The target is a PepSY domain-containing protein from Microbacterium.

Target sequence: MARSSFPLRRALAVGLAATALALTSCSPPEPVDPVGPAPSAEGAPAEEASPSASAPAAGSGAEADVVAQYEAARAAVDLAERTAGGKAFELDDEDGGNWEVRVAVENEEFEVVVDAAGTEVLRSERDDSLDGEDAGRLNGVQIGLSEAIGIAVSEYTGTARLDDADLTTEGDTVAWEIGFVDDVEIYLDVLDGRVIRVD

Starting nanobody, numbered sequentially along its chain: QLQLVESGGGLVQPGGSLRLSCEASGFNFIRSKMGWYRQAPGKQRELVAFITRHGRTKYADSVKGRFTISRDNAKNTVYLQMNSLRPEDTAIYYCAARFYRGNVYYDYWGKGTPVTVSS

A model of the two together, with the target as the first chain:
Amino acid sequence: MARSSFPLRRALAVGLAATALALTSCSPPEPVDPVGPAPSAEGAPAEEASPSASAPAAGSGAEADVVAQYEAARAAVDLAERTAGGKAFELDDEDGGNWEVRVAVENEEFEVVVDAAGTEVLRSERDDSLDGEDAGRLNGVQIGLSEAIGIAVSEYTGTARLDDADLTTEGDTVAWEIGFVDDVEIYLDVLDGRVIRVD
Amino acid sequence: QLQLVESGGGLVQPGGSLRLSCEASGFNFIRSKMGWYRQAPGKQRELVAFITRHGRTKYADSVKGRFTISRDNAKNTVYLQMNSLRPEDTAIYYCAARFYRGNVYYDYWGKGTPVTVSS
Repeated sequence: MARSSFPLRRALAVGLAATALALTSCSPPEPVDPVGPAPSAEGAPAEEASPSASAPAAGSGAEADVVAQYEAARAAVDLAERTAGGKAFELDDEDGGNWEVRVAVENEEFEVVVDAAGTEVLRSERDDSLDGEDAGRLNGVQIGLSEAIGIAVSEYTGTARLDDADLTTEGDTVAWEIGFVDDVEIYLDVLDGRVIRVD
Repeated sequence: QLQLVESGGGLVQPGGSLRLSCEASGFNFIRSKMGWYRQAPGKQRELVAFITRHGRTKYADSVKGRFTISRDNAKNTVYLQMNSLRPEDTAIYYCAARFYRGNVYYDYWGKGTPVTVSS
């Protein structure tokens, strides 16, 4: 599973009576492919990735990790825009690592999936017609999504990973909503990047 | 503590409809991404439909136009309305939740609800 767990029954001990041959299974290396495929006929409870402990050293290991994640998100947006040839209007994580970016090209949406580091396009496909509400919001955008993420992370004072970004309307103002996994949301005016609200 | 409880599966004739429900507890449902997956006998589990916290949806090509995913945040429930059902839709349908607690990502699955489409 994702980072993350889920119930995966991993082993039946099929006993051979007999000689002890310890096939100690180390824990299976299951970190990640969260996409269904564990062959679990029974929905096994996940191994929880218990974070025990050892805090990073004071100062910055965790902060450096999220800063790299923020930079990767911006890189993913930039790469998606170049790949599809349009303007990004949504970013979301896929499976807790890769980036799913929606890009408007003419009146169409492309879905571009970029790796966690923001360096390689894994998939790009035309997905749907761009709806009129998104098209209308995009017409007013002066600060693109990558720049908006940059502004939001500079204003953000926590240590959480970036979760998603989307165009929305706050009152009568079109805004980027930049969300972090600790439930902080920063709203930026699409015209100039000023902070409208922090939730 | 974490729980996804699916319901609404059953036997239905081709062309019929079913509505699956998945009631969630034990995590921040409003911020979660929710989905339905299915696994037919002998096949790998595949995505059916997915909905983000903002309500954007994605569907497998094989179900577009026939299935609709939706969520009710007040009830912590995600639904899958399945119309125009076909024998190839026969599978166990699993609710899935993807969410963070802190910076730790979780991908959690329900036990599944069987759907059989046959005459």

All structures and outcomes here come from comparing a model's predictions, not from measurement.

The swap T52N, in CDR2, makes the nanobody more likely to bind, by the model. Thr52 only grazes the target's Asp92, whereas Asn52, in a different pose, hydrogen-bonds to both Glu90 and Asp92. The amide reaches farther than a threonine hydroxyl, which probably suits these carboxylates. This variant becomes the reference, the design on which later swaps are made and judged.

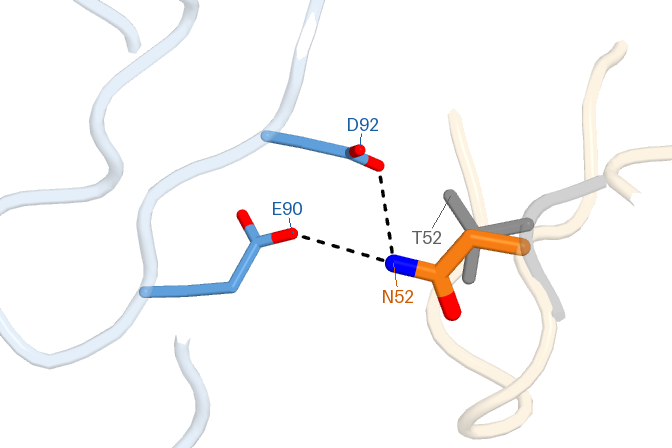
T52N, with the old side chain in gray, the new one in orange, and target Glu90 and Asp92 in blue. These views use one predicted model apiece and draw its polar contacts as dashes; the text follows the consensus of the predictions, so the two can differ.

With Y105E, in CDR3, predicted binding is about as likely as before. Tyr105 lies against target Asp95 and Gly96. In a new pose, Glu105 rests on target Ser52, sharing a backbone hydrogen bond with it, but sits near the like charge of Asp93. Gains and losses may cancel, and the reference stands.

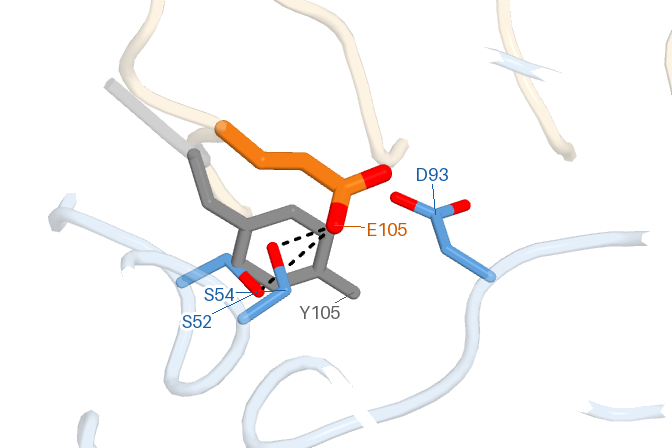
Y105E near target Ser52, Ser54 and Asp93, with the old binder laid onto the new pose.

The model finds the CDR1 variant R31L less likely to bind. Arg31 forms salt bridges with target Asp183 and Glu185, while leucine still touches Asp183 but offers no charge. As the pose shifts, binder Lys33 gains a bridge to Asp163 and binder Arg53 loses one to Glu177. This acidic patch seems to prefer a cation, and Arg31 stays.

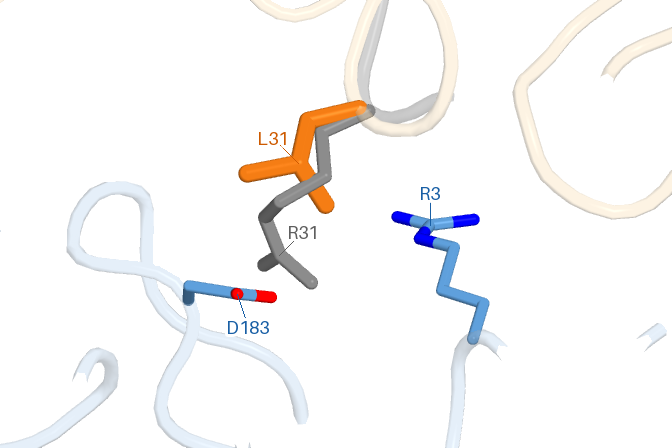
R31L near target Arg3 and Asp183, with the old binder laid onto the new pose.

R56K/N103R, spanning CDR2 and CDR3, is far less likely to bind, by the model, and is dropped. In the reference, Arg56 lies across target Phe89, Glu90 and Asp166 and pairs with Asp134 and Asp166, despite the nearby Arg137. Binder Asn103 rests on target Arg161 and hydrogen-bonds to its backbone. The variant cannot be placed reliably, so its contacts are unknown, and neither swap can be blamed alone.

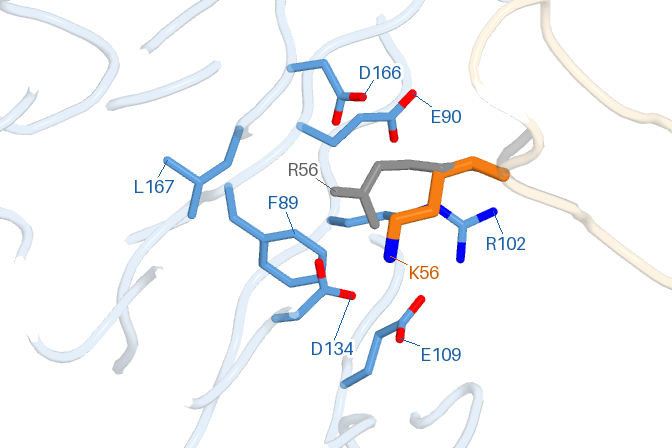
R56K laid onto the earlier pose, among target residues including Phe89, Glu90, Asp134 and Asp166.

V104I, in CDR3, leaves the modelled chance of binding essentially unchanged. Neither valine nor isoleucine keeps a lasting contact with the target, so the extra carbon apparently has little to act on. The pose shifts and binder Arg56 meets target Arg102, but the swap is not kept.

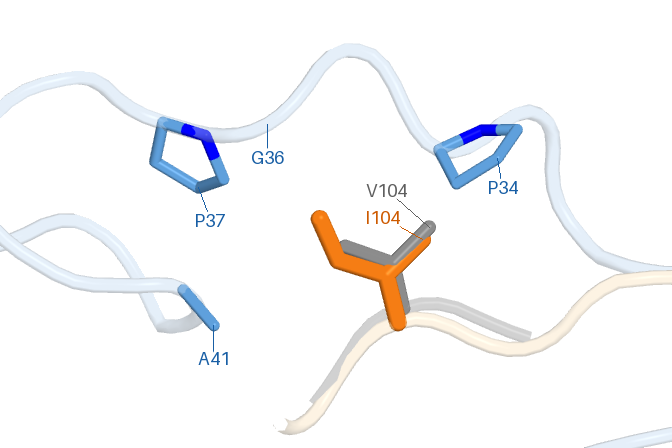
V104I with target Pro34, Gly36, Pro37 and Ala41, the old binder laid onto the new pose.

After R53W, in CDR2, the model considers binding far less likely. Arg53 makes salt bridges to target Asp164, Glu177 and Glu185, and the variant has no dependable pose. A bulky, neutral indole is presumably a poor substitute for a guanidinium group among clustered carboxylates. The reference keeps Arg53.

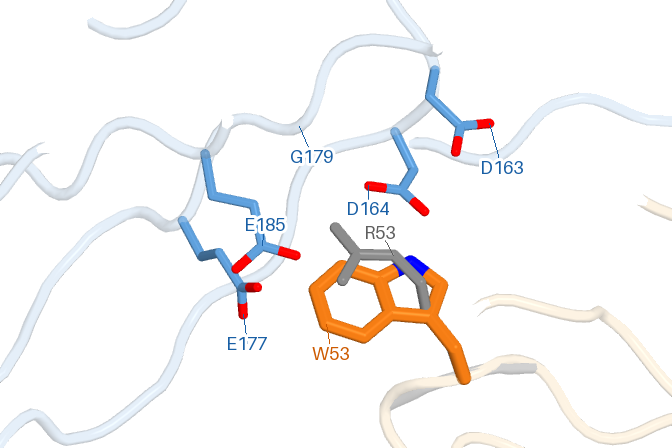
R53W laid onto the earlier pose, beside target Asp163, Asp164, Glu177, Gly179 and Glu185.

H54F, at the next CDR2 position, raises the predicted likelihood of binding. His54 touches target Asp166 and Glu177 and hydrogen-bonds to the latter. Phe54 gives up that bond but covers Asp164, Ala165, Asp166 and Glu177. In the shifted pose, binder Arg53 also settles against Asp164, and binder Arg56 against Arg102. Even acidic strands expose carbon atoms, and a flat ring appears to fit well over them here. This variant is the new reference.

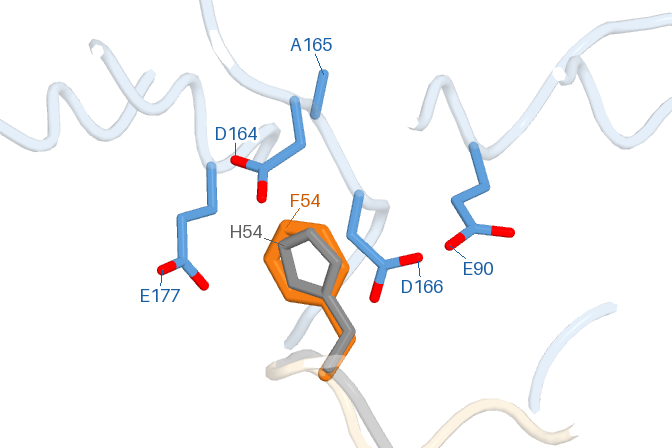
H54F with target Glu90, Asp164, Ala165, Asp166 and Glu177, the old binder laid onto the new pose.

The CDR2 variant R53L is far less likely to bind in the model and is discarded. Leucine cannot reproduce arginine's bridges to target Asp164, Glu177 and Glu185, and no trustworthy pose emerges. Since leucine is much smaller than tryptophan, lost charge explains the two results better than excess bulk does.

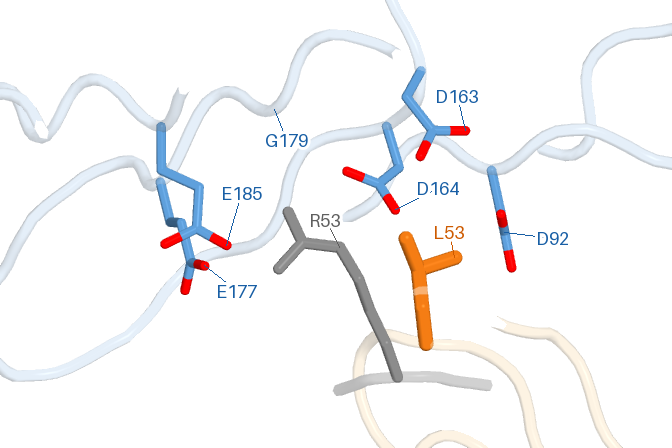
R53L laid onto the earlier pose, among target residues including Asp164, Glu177 and Glu185.

R31F/R53N, in CDR1 and CDR2, sharply lowers the computed chance of binding. In the current reference, Arg31 bridges target Asp163, Asp183 and Glu185 and hydrogen-bonds to the Phe180 backbone, while Arg53 holds the adjoining acids. With both charges gone, the model cannot settle on a pose. The two effects are inseparable, though they fit the earlier losses at each position, and both arginines stay.

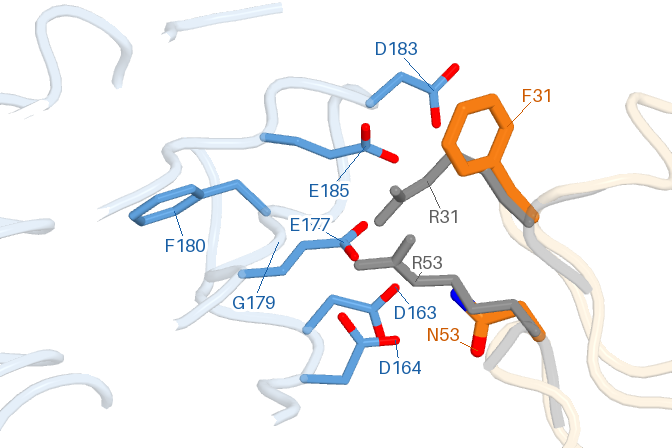
R31F/R53N laid onto the earlier pose, among target residues including Asp163, Asp164, Glu177, Asp183 and Glu185.

K33R/Y106I, in CDR1 and CDR3, is more likely to bind, by the model. Lys33 bridges target Asp92 and hydrogen-bonds to the Asp93 backbone. In a shifted pose, Arg33 keeps Asp92, adds bridges to Asp163 and Asp164, and bonds to the Asp163 backbone instead. Binder position 106 has no persistent target contact before or after. Arginine's broad charged group is the plausible source of the gain, although this variant does not isolate it. Both swaps pass into the reference.

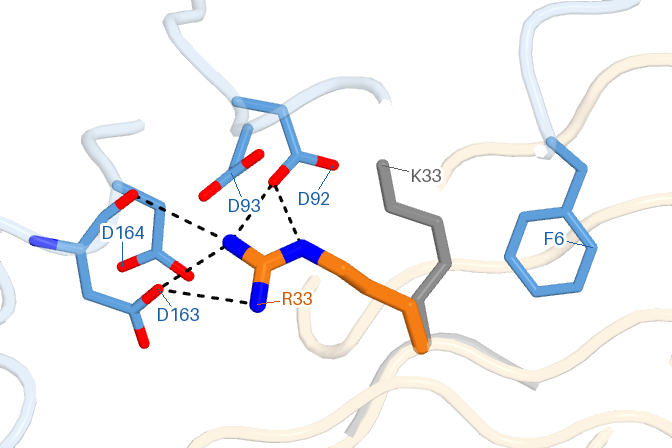
K33R with target Phe6, Asp92, Asp93, Asp163 and Asp164, the old binder laid onto the new pose.

With Y100F, in CDR3, predicted binding becomes far less likely. Tyr100 lies against target Asp93 and Val181 and hydrogen-bonds to Asp93. Phe100 lacks that bond and sits against Asp163 and Val181. As the pose shifts, binder Arg33 loses its bridges to Asp92 and Asp163 and its backbone bond, although binder Arg56 gains a bridge to Glu90. A single hydroxyl may thus organize the neighboring network, and Tyr100 is retained.

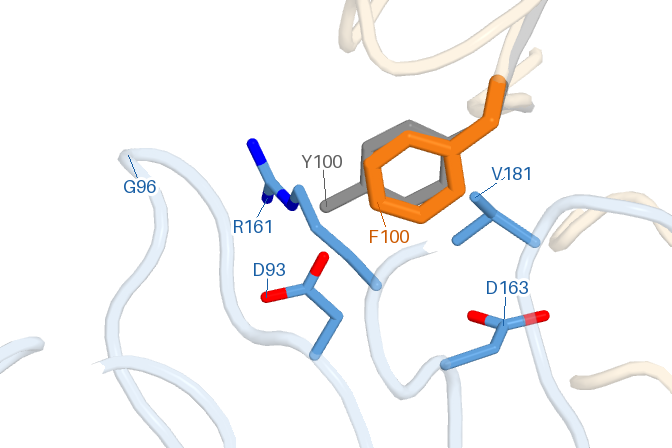
Y100F beside target Asp93, Gly96, Arg161, Asp163 and Val181.

The model rates the CDR3 variant R98E/G102V less likely to bind, so it is set aside. Arg98 bridges target Asp95, whereas Glu98 faces that acid with a like charge and pairs with target Arg9. Binder residue 102 only brushes Val181 in either form. Elsewhere, binder Arg33 loses its backbone bond to Asp163, and binder Lys58 comes to rest on Glu111. Repulsion could explain the loss, but so could valine restricting the loop.

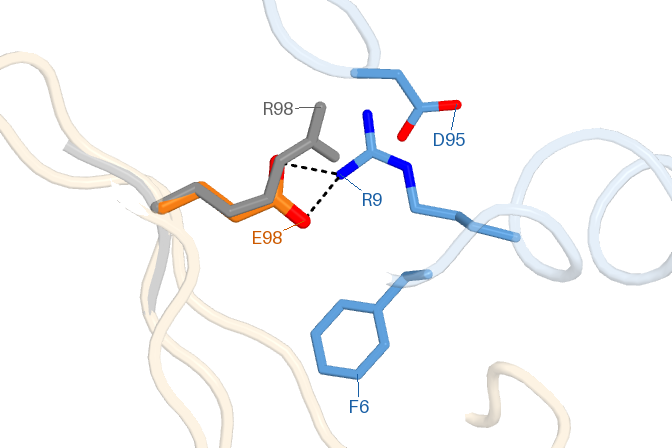
R98E with target Phe6, Arg9 and Asp95, the old binder laid onto the new pose.

F54W, in CDR2, makes binding far less likely, by the model. Tryptophan still covers target Asp164, Ala165 and Asp166 but trades Glu177 for Glu90, and binder Thr57 loses its backbone hydrogen bond to target Arg102. Other changes look favorable: binder Arg56 bridges Glu90 and leaves Arg137, and binder Asn103 bonds to the Arg161 backbone. The larger ring may fit awkwardly, but the contacts do not explain so large a loss. Phe54 stays.

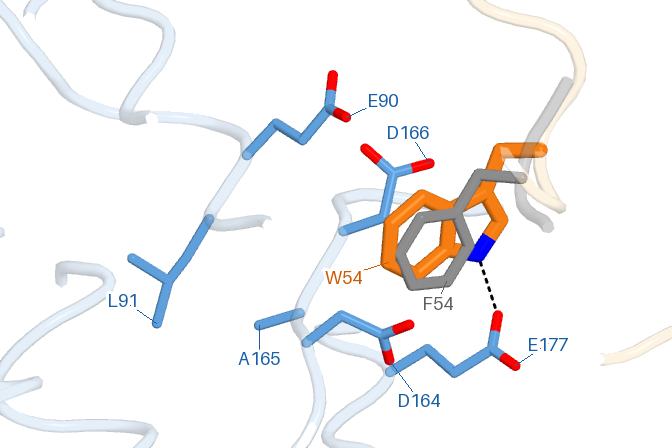
F54W beside target Glu90, Leu91, Asp164, Ala165, Asp166 and Glu177.

R98M, in CDR3, is about as likely to bind as the reference in the model, and is not adopted. Methionine gives up the bridge to target Asp95 and finds no stable partner. That bridge therefore seems dispensable, suggesting that R98E/G102V suffers from the added negative charge, the valine, or both.

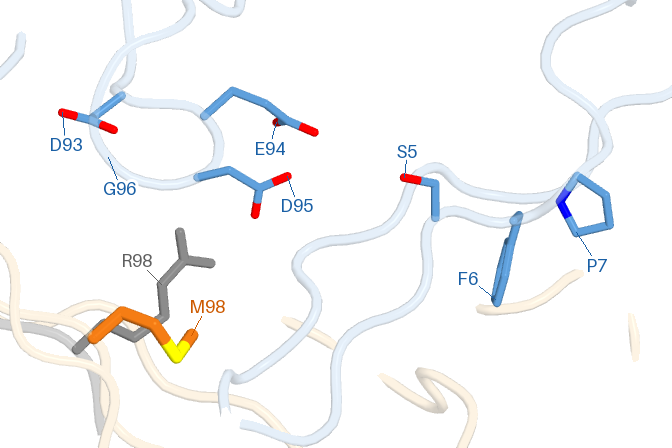
R98M among target residues including Phe6, Asp93, Glu94 and Asp95.

R33K/Y108V, in CDR1 and CDR3, lowers the predicted likelihood of binding and leaves the reference in place. Lys33 returns to target Asp92 and the Asp93 backbone, giving up Asp163 and Asp164. Binder position 108 makes no regular target contact as either residue. Together with K33R/Y106I, this points to arginine at 33, though an indirect effect of Y108V cannot be excluded.

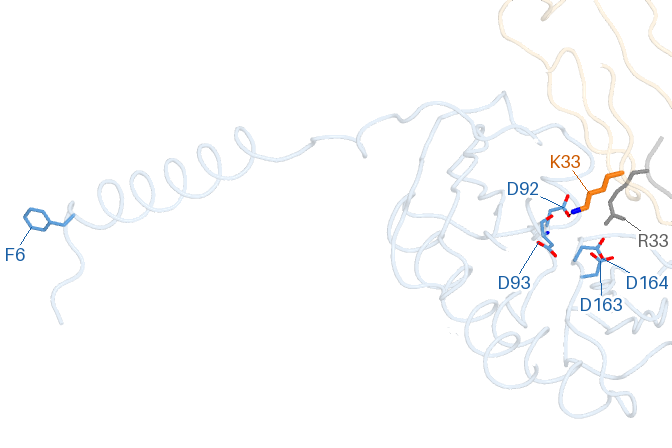
R33K beside target Phe6, Asp92, Asp93, Asp163 and Asp164.

The best design overall carries K33R/T52N/H54F/Y106I. By the model, it is far more likely to bind than the starting nanobody, and its interface is predicted with confidence.

Final sequence: QLQLVESGGGLVQPGGSLRLSCEASGFNFIRSRMGWYRQAPGKQRELVAFINRFGRTKYADSVKGRFTISRDNAKNTVYLQMNSLRPEDTAIYYCAARFYRGNVYIDYWGKGTPVTVSS

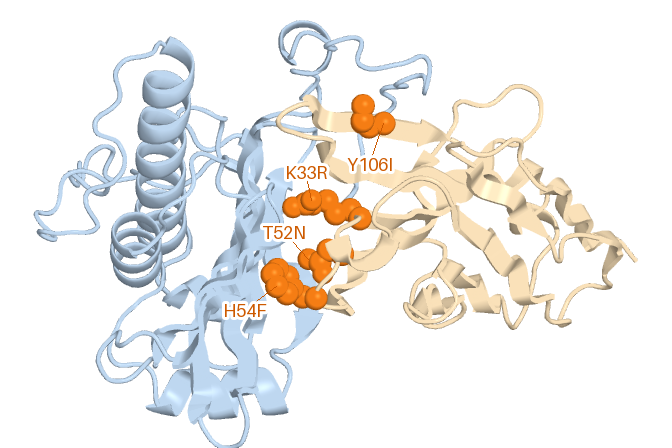
The final complex, with the target in pale blue, the binder in pale orange, and the side chains changed by K33R/T52N/H54F/Y106I as orange spheres.

Against this acidic surface, the predictions favor arginines that each reach several carboxylates: binder Arg31 at target Asp163, Asp183 and Glu185, Arg53 at Asp164, Glu177 and Glu185, and probably Arg33 at Asp92, Asp163 and Asp164. Around them, they favor an amide at binder position 52 for target Glu90 and Asp92, phenylalanine over histidine or tryptophan at 54, and tyrosine at 100 for its bond to target Asp93.

The predictions disfavor neutral replacements at 31 and 53, a larger ring at 54 and loss of the hydroxyl at 100, as well as the pairs R56K/N103R and R98E/G102V. Binder positions 98, 104 and 105 tolerate the single swaps tried. Placement seems to matter more than net charge, since one variant adds a cation and fares far worse, while another removes Arg98 at no apparent cost.